A minibinder against a helical face of prefoldin subunit beta

A lone histidine, the only one in the target, sits among leucines and polar side chains on a helical face of prefoldin subunit beta from a Candidatus Pacearchaeota archaeon. An 86-residue minibinder meets this face with three strands and their adjoining loops. All structures and changes in binding described here are predicted, and none has been measured.

Target sequence: MDAASRQKIQDLQVLEQNLQNLLIQRQNLQADLNETTNALEEVNKTSDTIYKMVGSIMIVVDKKITLDELEEKKKLIELHSNSIAKQESLIESRAKELQQELKELLENKSTSSSK

Starting binder: MSKVKEKIREALSELASKNGAFRVVAFDAEVYETKKGYYIFVNLILELKSGSIVVLEIEAPKKDEDEALEKALEKLRENLEKFINQ

Predicted structure:
């Protein structure tokens, strides 16, 4: 196997590792989204005083401010998930390019050998 | 292409040509507006001089879009300098 083909195989391996890392990040973001969504539901339901832990101290916070903060956090999680999807798309496109280039190299090598 | 994406492309072209340490294989840049500000995400695939592939994401949040762009450009330069100096 020549050096050009070996480099493309190595690049494909790096891209696959990055896709696996992005899967982990997506799973973490889904957990954060679930937690934030649950918090939004609980804060919406309560008429009781809402407390926020700041370091080791509990402080009283306003319901509307807390809902606004949680909604913004949820939006940021969704935006970050969109960014991960874009990264996955870029990686998949590059992987397809490398696979086609490798295929052409192997076809050219095979054609030369047969003839 | 958005004003933000074009500014990011220009910065990447400048950085890539300046040192020759890498080329940009692919990128995307998106700007999002929320109630509390602007968020810019830049996603990159680079090929280093060694032939190695690097995948990078940059996030830049600010209240103002121009400030978010400047922060994204700052982070971009900082991250790419790290690869250049390796």
């Amino acid at each position: 196997m020549d050096a050009a083909s070996r480099q493309k195989i190595q690049d494909l391996q790096v891209l696959e590792q990055n896709l696996q890392n992005l899967l982990i990040q997506r799973q973490n973001l889904q957990a954060d989204l679930n937690e934030t969504t649950n918090a939004l539901e609980e804060v919406n339901k309560t008429s009781d005083t809402i407390y926020k832990m700041v370091g080791s101290i509990m402080i009283v916070v306003d319901k509307k401010i807390t809902l606004d903060e949680l909604e913004e956090k949820k939006k940021l999680i969704e935006l970050h998930s969109n960014s991960i999807a874009k990264q996955e798309s870029l990686i998949e496109s590059r992987a397809k390019e490398l696979q086609q280039e490798l295929k052409e190299l192997l076809e050219n090598k095979s054609t030369s050998s047969s003839k | 292409m958005s004003k933000v994406k074009e500014k990011i492309r220009e910065a990447l072209s400048e950085l890539a040509s300046k040192n020759g340490a890498f080329r940009v294989v692919a990128f995307d840049a998106e700007v999002y507006e929320t109630k509390k500000g602007y968020y810019i995400f830049v996603n990159l695939i680079l090929e280093l001089k060694s032939g190695s592939i690097v995948v990078l994401e940059i996030e830049a949040p600010k209240k103002d879009e121009d400030e978010a762009l400047e922060k994204a450009l700052e982070k971009l330069r900082e991250n790419l300098e790290k690869f250049i100096n390796q």

The binder's sheet lies over the target's Leu76, Leu79, His80, Ser83, Gln87, Leu90 and Ile91. One loop reaches the target's Glu72, and another reaches Gln7, Asp11 and Val14. Each trial makes one or two swaps in the incumbent, the best design so far. Swapped residues always belong to the binder.

Trial 1 swaps Phe41 to Leu and Asn43 to Thr, both on the second strand. Phe41 rests against the target's Leu79, His80 and Ser83, while Asn43 hydrogen-bonds to Ser83, including its backbone, and leans on Gln87. Against the target, this form is predicted to perform far worse than the incumbent. No reliable complex emerges. Leucine offers less surface than the ring and threonine has less reach than the amide, so either could undermine the centre of the interface.

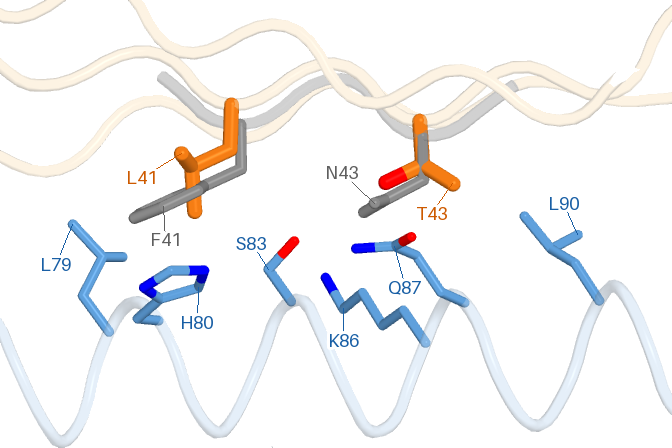
Phe41 to Leu and Asn43 to Thr near Leu79, His80, Ser83 and Gln87, with old side chains gray, new ones orange and target residues blue. Throughout, dashed lines are the polar contacts of just the one model drawn; the description keeps to bonds found in a majority of the models.

Trial 2 swaps Asp28 to Ser on the first strand, where the aspartate only grazes the target's Lys86 and Leu90. The resulting binder is expected to grip more firmly and becomes the incumbent. Serine grazes the same residues, but the binder's Glu30 now packs against Lys86. Removing a neighbouring negative charge may let Glu30 settle against the lysine.

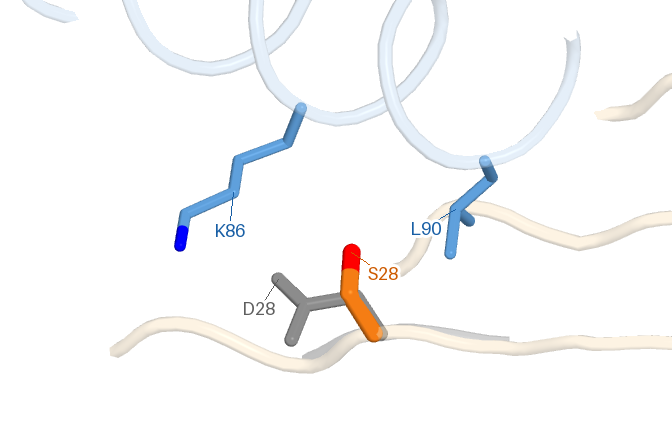
Asp28 to Ser beside the target's Lys86 and Leu90.

Trial 3 swaps Ala26 to Met, at a first-strand position in faint contact with the target's Leu90. The swap greatly weakens predicted binding, and no dependable placement is found. Methionine would suit a leucine chemically, so the likelier problem is a lack of room between sheet and helix.

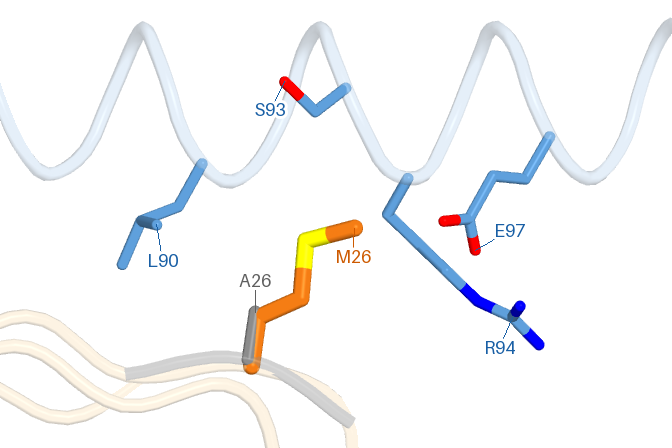
Ala26 to Met near the target's Leu90, Ser93, Arg94 and Glu97.

Trial 4 swaps Glu30 to Arg and Ser52 to Glu. Glu30 lies against the target's Lys86 and forms a salt bridge with it, whereas Ser52, in a loop, has no lasting contact. Modelled binding strength is far lower than for the incumbent, and the arrangement of the complex is uncertain. Placing a positive charge opposite the lysine is a plausible cause, though the new glutamate may contribute.

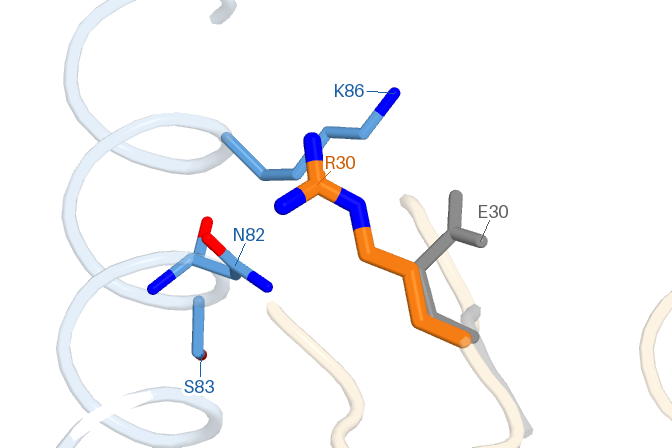
Glu30 to Arg, laid onto the earlier design's pose, with the target's Asn82, Ser83 and Lys86.

Trial 5 swaps Lys35 to Arg in the loop, where the lysine brushes the target's Glu72. The computed effect is inconsequential, and the incumbent stays. Arginine brushes Asp68 as well as Glu72 without pairing firmly with either, so one loosely held positive charge seems to replace another. Elsewhere the binder's Tyr39 slips off Leu79, and its Glu47 moves away from the like-charged Asp11.

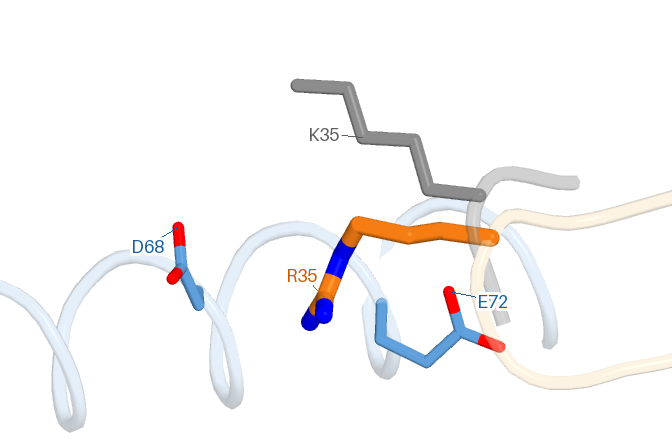
Lys35 to Arg with the target's Asp68 and Glu72.

Trial 6 swaps Glu30 to Ile and Lys36 to Ile. The glutamate pairs with the target's Lys86, and the loop lysine lies against Glu72. This form is predicted to perform far worse than the incumbent, with no trustworthy docked structure. Each swap puts a branched hydrocarbon where a charge faced its opposite, which probably suits neither site.

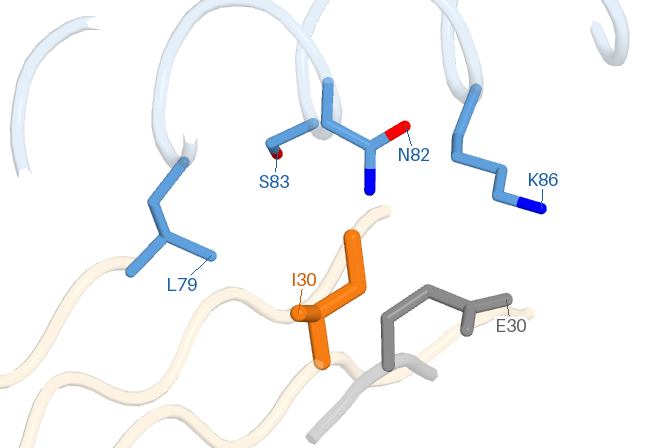
Glu30 to Ile near the target's Leu79, Asn82, Ser83 and Lys86.

Trial 7 swaps Ser50 to Gly, at a loop position with no persistent target contact. The swap yields a binder expected to grip less firmly. Glycine comes just within reach of the target's Gln7, which does not explain the loss. A more flexible loop is one possibility.

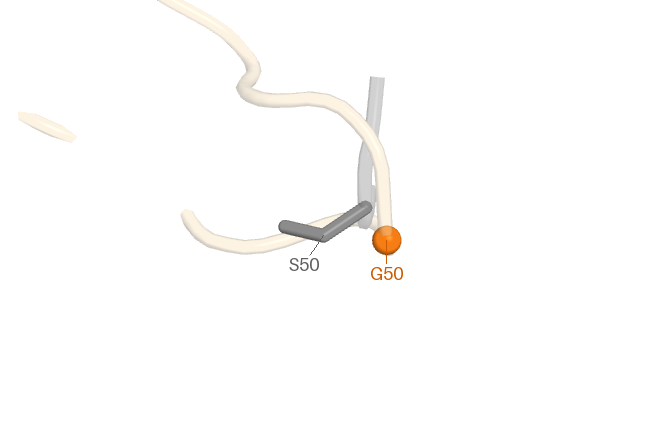
Ser50 to Gly, with no target residue close enough to be drawn.

Trial 8 swaps Lys35 to Arg and Glu57 to Gln. Lys35 skims the target's Glu72, and Glu57, on the third strand, began with a hydrogen bond to Ser83. The pair improves predicted binding, and both swaps are carried forward. Arg35 now forms a salt bridge with Asp68, Gln57 packs against Gln87, and the binder's Glu47 moves away from Asp11. Since Arg35 alone made no clear difference, the gain probably needs Gln57, by itself or in combination. A neutral amide may be easier to shelter at the interface than a carboxylate.

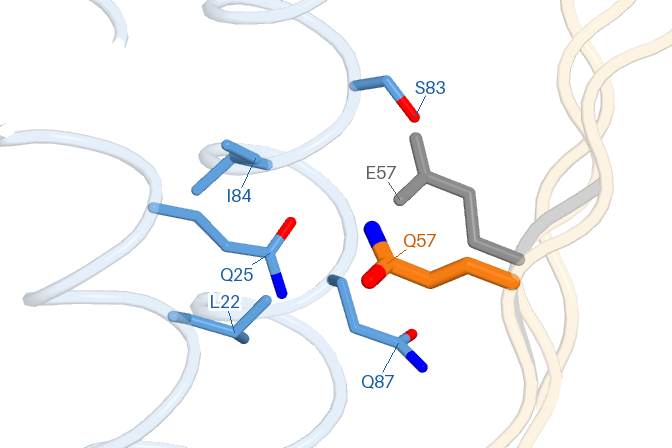
Glu57 to Gln among the target's Leu22, Gln25, Ser83, Ile84 and Gln87.

Trial 9 swaps Glu30 to Asp and Phe41 to Leu. In the incumbent, Glu30 rests on the target's Lys86, and Phe41 spans Leu79, His80 and Ser83. Computed binding strength falls far below the incumbent's. Asp30 makes a salt bridge with Lys86, but Leu41 reaches only Leu79, and the backbones of the binder's Leu44 and Leu56 lose their hydrogen bonds to Gln87. New contacts from Tyr32 to the target's Asn82 and from Arg35 to Glu72 do not compensate. The shorter side chains may shift the sheet on the helix.

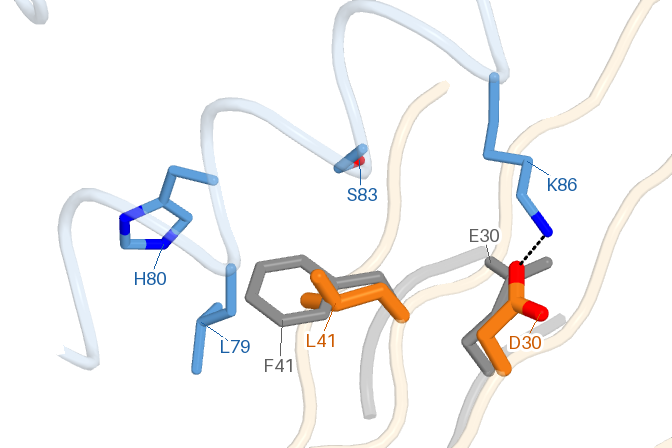
Glu30 to Asp and Phe41 to Leu with the target's Leu79, His80, Ser83 and Lys86.

Trial 10 swaps Phe27 to Tyr and Leu56 to Phe. Phe27, on the first strand, is marginally in touch with the target's Leu90, and Leu56, on the third, hydrogen-bonds to Gln87 through its backbone. The predicted effect is detrimental. Tyr27 stays just as marginal, while Phe56 loses the bond and only grazes Gln87. Added bulk may displace the strand, which would show how a side chain can disturb a bond it does not make.

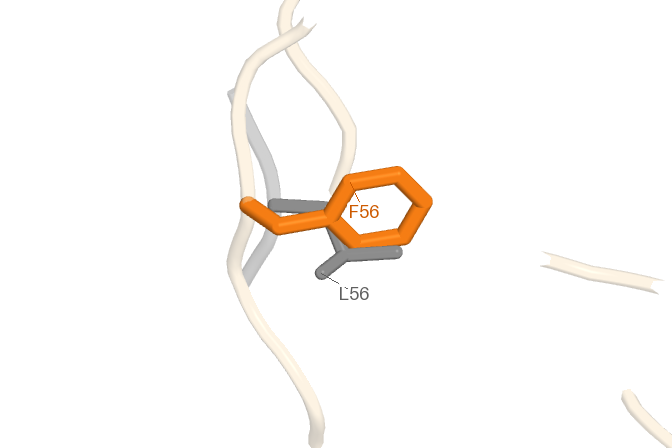
Leu56 to Phe, with no target residue near enough to appear.

Trial 11 swaps Thr34 to Glu and Ile45 to Met. The loop threonine hydrogen-bonds to the target's Glu72, and the second-strand isoleucine nestles against Leu90 and Ile91. This form performs far worse than the incumbent in the prediction, which settles on no convincing complex. Glutamate would be expected to repel Glu72, and flexible methionine may fit the hydrophobic patch less snugly. Either could be responsible.

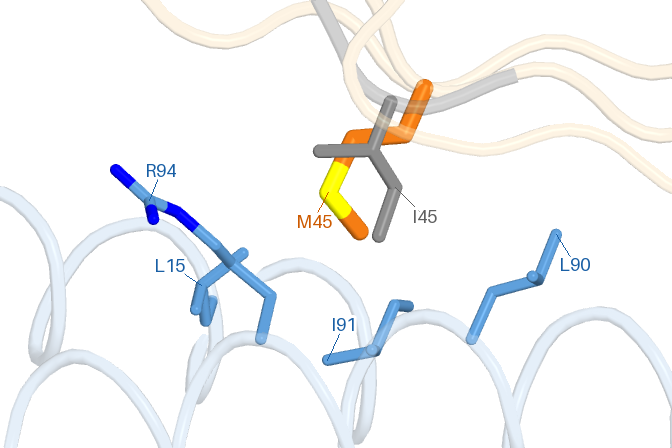
Ile45 to Met near the target's Leu15, Leu90, Ile91 and Arg94.

Trial 12 swaps Tyr39 to Arg on the second strand, where the ring covers the target's Leu76 and Leu79. The variant is expected to grip about as firmly as the incumbent, which is retained. Arg39 keeps only Leu76, and the binder's Thr34 and Lys36 lose their contacts with Glu72. Arginine's hydrocarbon stem may supply enough packing, suggesting that the ring is dispensable.

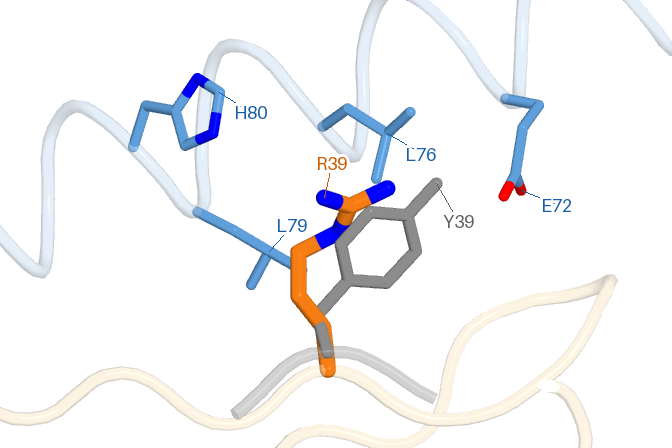
Tyr39 to Arg with the target's Glu72, Leu76, Leu79 and His80.

Trial 13 swaps Arg35 to Lys and Glu59 to Ala. Arg35 is salt-bridged to the target's Asp68, while Glu59, on the third strand, lies against His80 and hydrogen-bonds to it. The pair weakens predicted binding. Lys35 merely skims Glu71 and Glu72, and Ala59 makes no lasting contact. Polar interactions disappear at both sites, so the cost cannot be assigned to one.

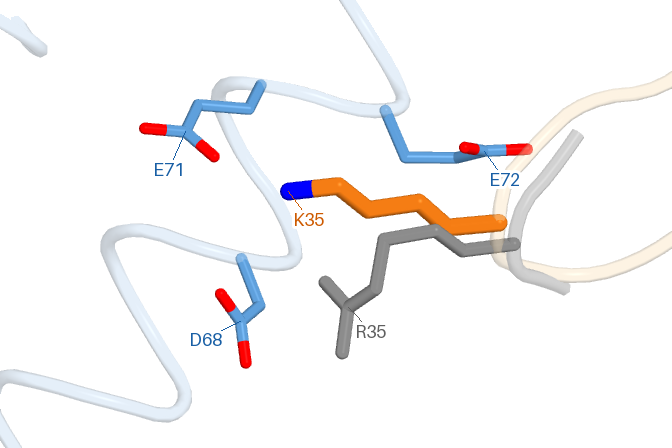
Arg35 to Lys beside the target's Asp68, Glu71 and Glu72.

Trial 14 swaps Glu30 to His and Tyr39 to Phe, replacing the residues that lie against the target's Lys86 and against Leu76 and Leu79, respectively. Modelled binding strength is much lower than for the incumbent. His30 still packs on Lys86, and Phe39 keeps only Leu76. Since Arg39 gave up Leu79 without evident cost, suspicion falls on the missing negative charge at position 30, although that swap is not isolated.

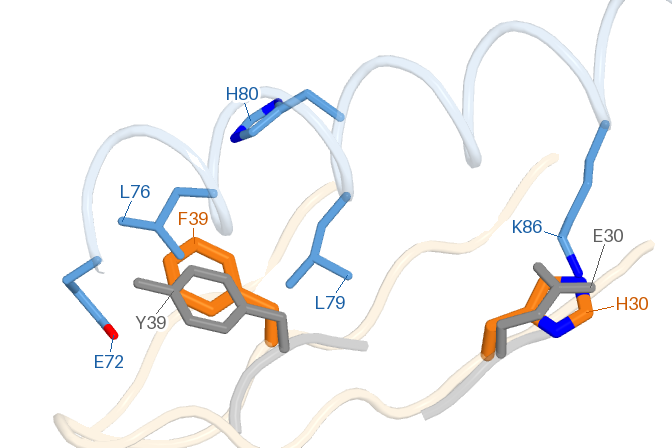
Glu30 to His and Tyr39 to Phe with the target's Leu76, Leu79 and Lys86.

Trial 15 swaps Glu30 to Arg and Glu59 to His, changing the glutamates that meet the target's Lys86 and His80. The computed effect is strongly detrimental, and the binder finds no well-defined position. Arginine again confronts the lysine with its own charge, and histidine may be a poorer partner for His80 than the carboxylate.

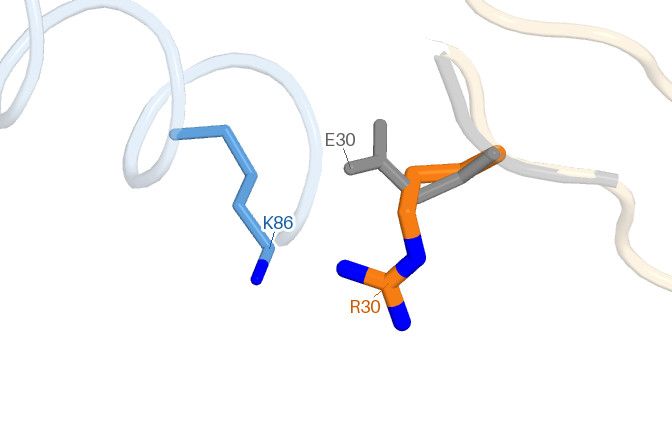
Glu30 to Arg, superimposed on the earlier design's pose, beside the target's Lys86.

Trial 16 swaps Glu30 to Gln and Gln57 to Trp, at positions packed against the target's Lys86 and Gln87, respectively. This form is predicted to perform far worse than the incumbent. Gln30 stays on Lys86 without the charge, and Trp57 packs against Ser83 and hydrogen-bonds to it. Meanwhile the binder's Asn43 loses its bond to the Ser83 backbone, and Leu44 its backbone bond to Gln87. The large indole may crowd the polar centre, adding to any cost of neutralising position 30.

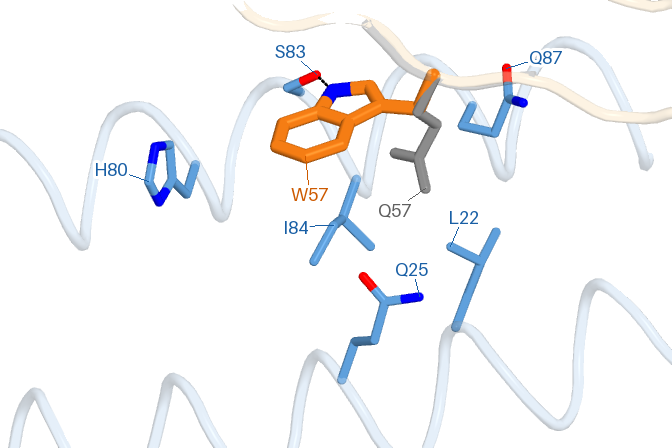
Gln57 to Trp among the target's Leu22, Gln25, His80, Ser83, Ile84 and Gln87.

Trial 17 swaps Asn43 to Gln and Ile45 to Tyr. Asn43 bonds to the target's Ser83 and rests on Gln87, and Ile45 sits against Leu90 and Ile91. The resulting binder is expected to grip far less firmly, and no credible complex is obtained. Both replacements are larger, and they may hold the second strand away from the helix.

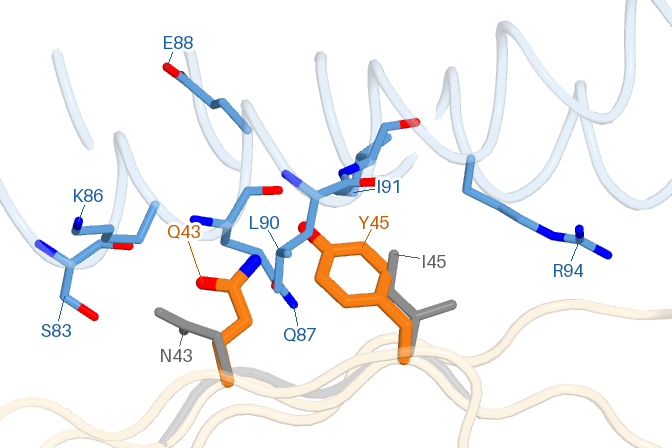
Asn43 to Gln and Ile45 to Tyr, laid onto the earlier design's pose, near the target's Ser83, Gln87, Leu90 and Ile91.

Trial 18 swaps Tyr39 to Ile and Ser52 to Pro. Tyr39 covers the target's Leu76 and Leu79, and Ser52 lightly touches Gln7. The pair improves predicted binding and gives a new incumbent. Ile39 packs against Leu76, and Pro52 against Gln10. The binder's Arg35 gains contact with Glu71, and the backbones of Arg35 and Lys36 hydrogen-bond to Glu72, while Gly51 lets go of Gln7 and Glu59 of His80. A compact isoleucine may let the nearby loop approach, and proline may stiffen the other loop, but their contributions cannot be separated.

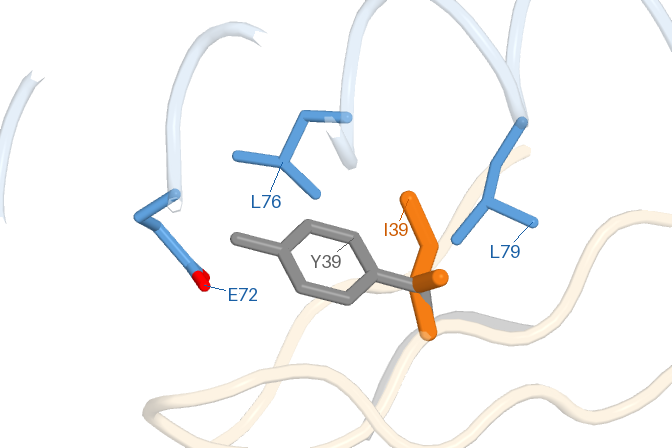
Tyr39 to Ile with the target's Glu72, Leu76 and Leu79.

This incumbent is the best design overall, carrying Asp28 to Ser, Lys35 to Arg, Tyr39 to Ile, Ser52 to Pro and Glu57 to Gln. It is predicted to bind far better than the starting design, with a confidently modelled interface.

Final binder: MSKVKEKIREALSELASKNGAFRVVAFSAEVYETRKGYIIFVNLILELKSGPIVVLQIEAPKKDEDEALEKALEKLRENLEKFINQ

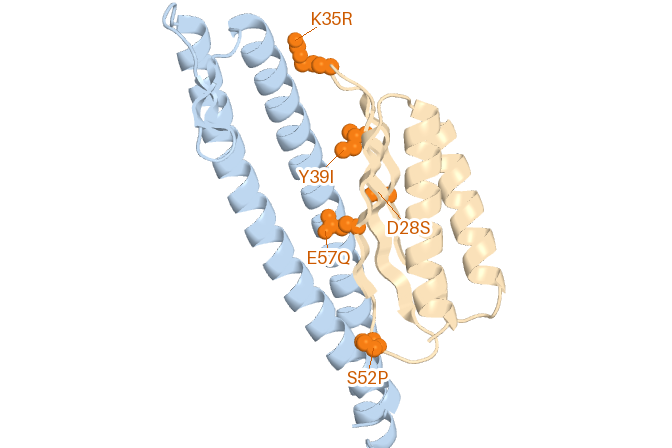
The final complex, with the target pale blue, the binder pale orange and side chains that differ from the start shown as orange spheres.

The predictions favor a closely fitted sheet at the centre of this site. That means an aromatic Phe41 over the target's Leu79, His80 and Ser83, a short amide at Asn43 for Ser83, and a branched Ile45 against Leu90 and Ile91. The target's Gln87 receives backbone hydrogen bonds from Leu44 and Leu56 and packing from Val55 and the neutral Gln57. Opposite Lys86, the predictions favor Glu30 with a small, uncharged neighbour at position 28. Every variant that replaces Glu30 fares far worse, even with aspartate, although each also carries a second swap.

At the edges, the favored design meets the target's acidic Asp68, Glu71 and Glu72 with positive charges and hydrogen-bond donors from Thr34, Arg35 and Lys36. Position 39 needs no ring to pack on Leu76, and Pro52 and Ile53 cover the far end around the target's Gln10, Val14 and Leu15. The clearest single swaps to avoid are a long side chain in place of Ala26 and, less severely, glycine in place of Ser50. On the evidence of paired swaps, the predictions also disfavor like charges facing Lys86 or Glu72, a smaller residue at 41, resizing at 43, and extra bulk at 45, 56 or 57.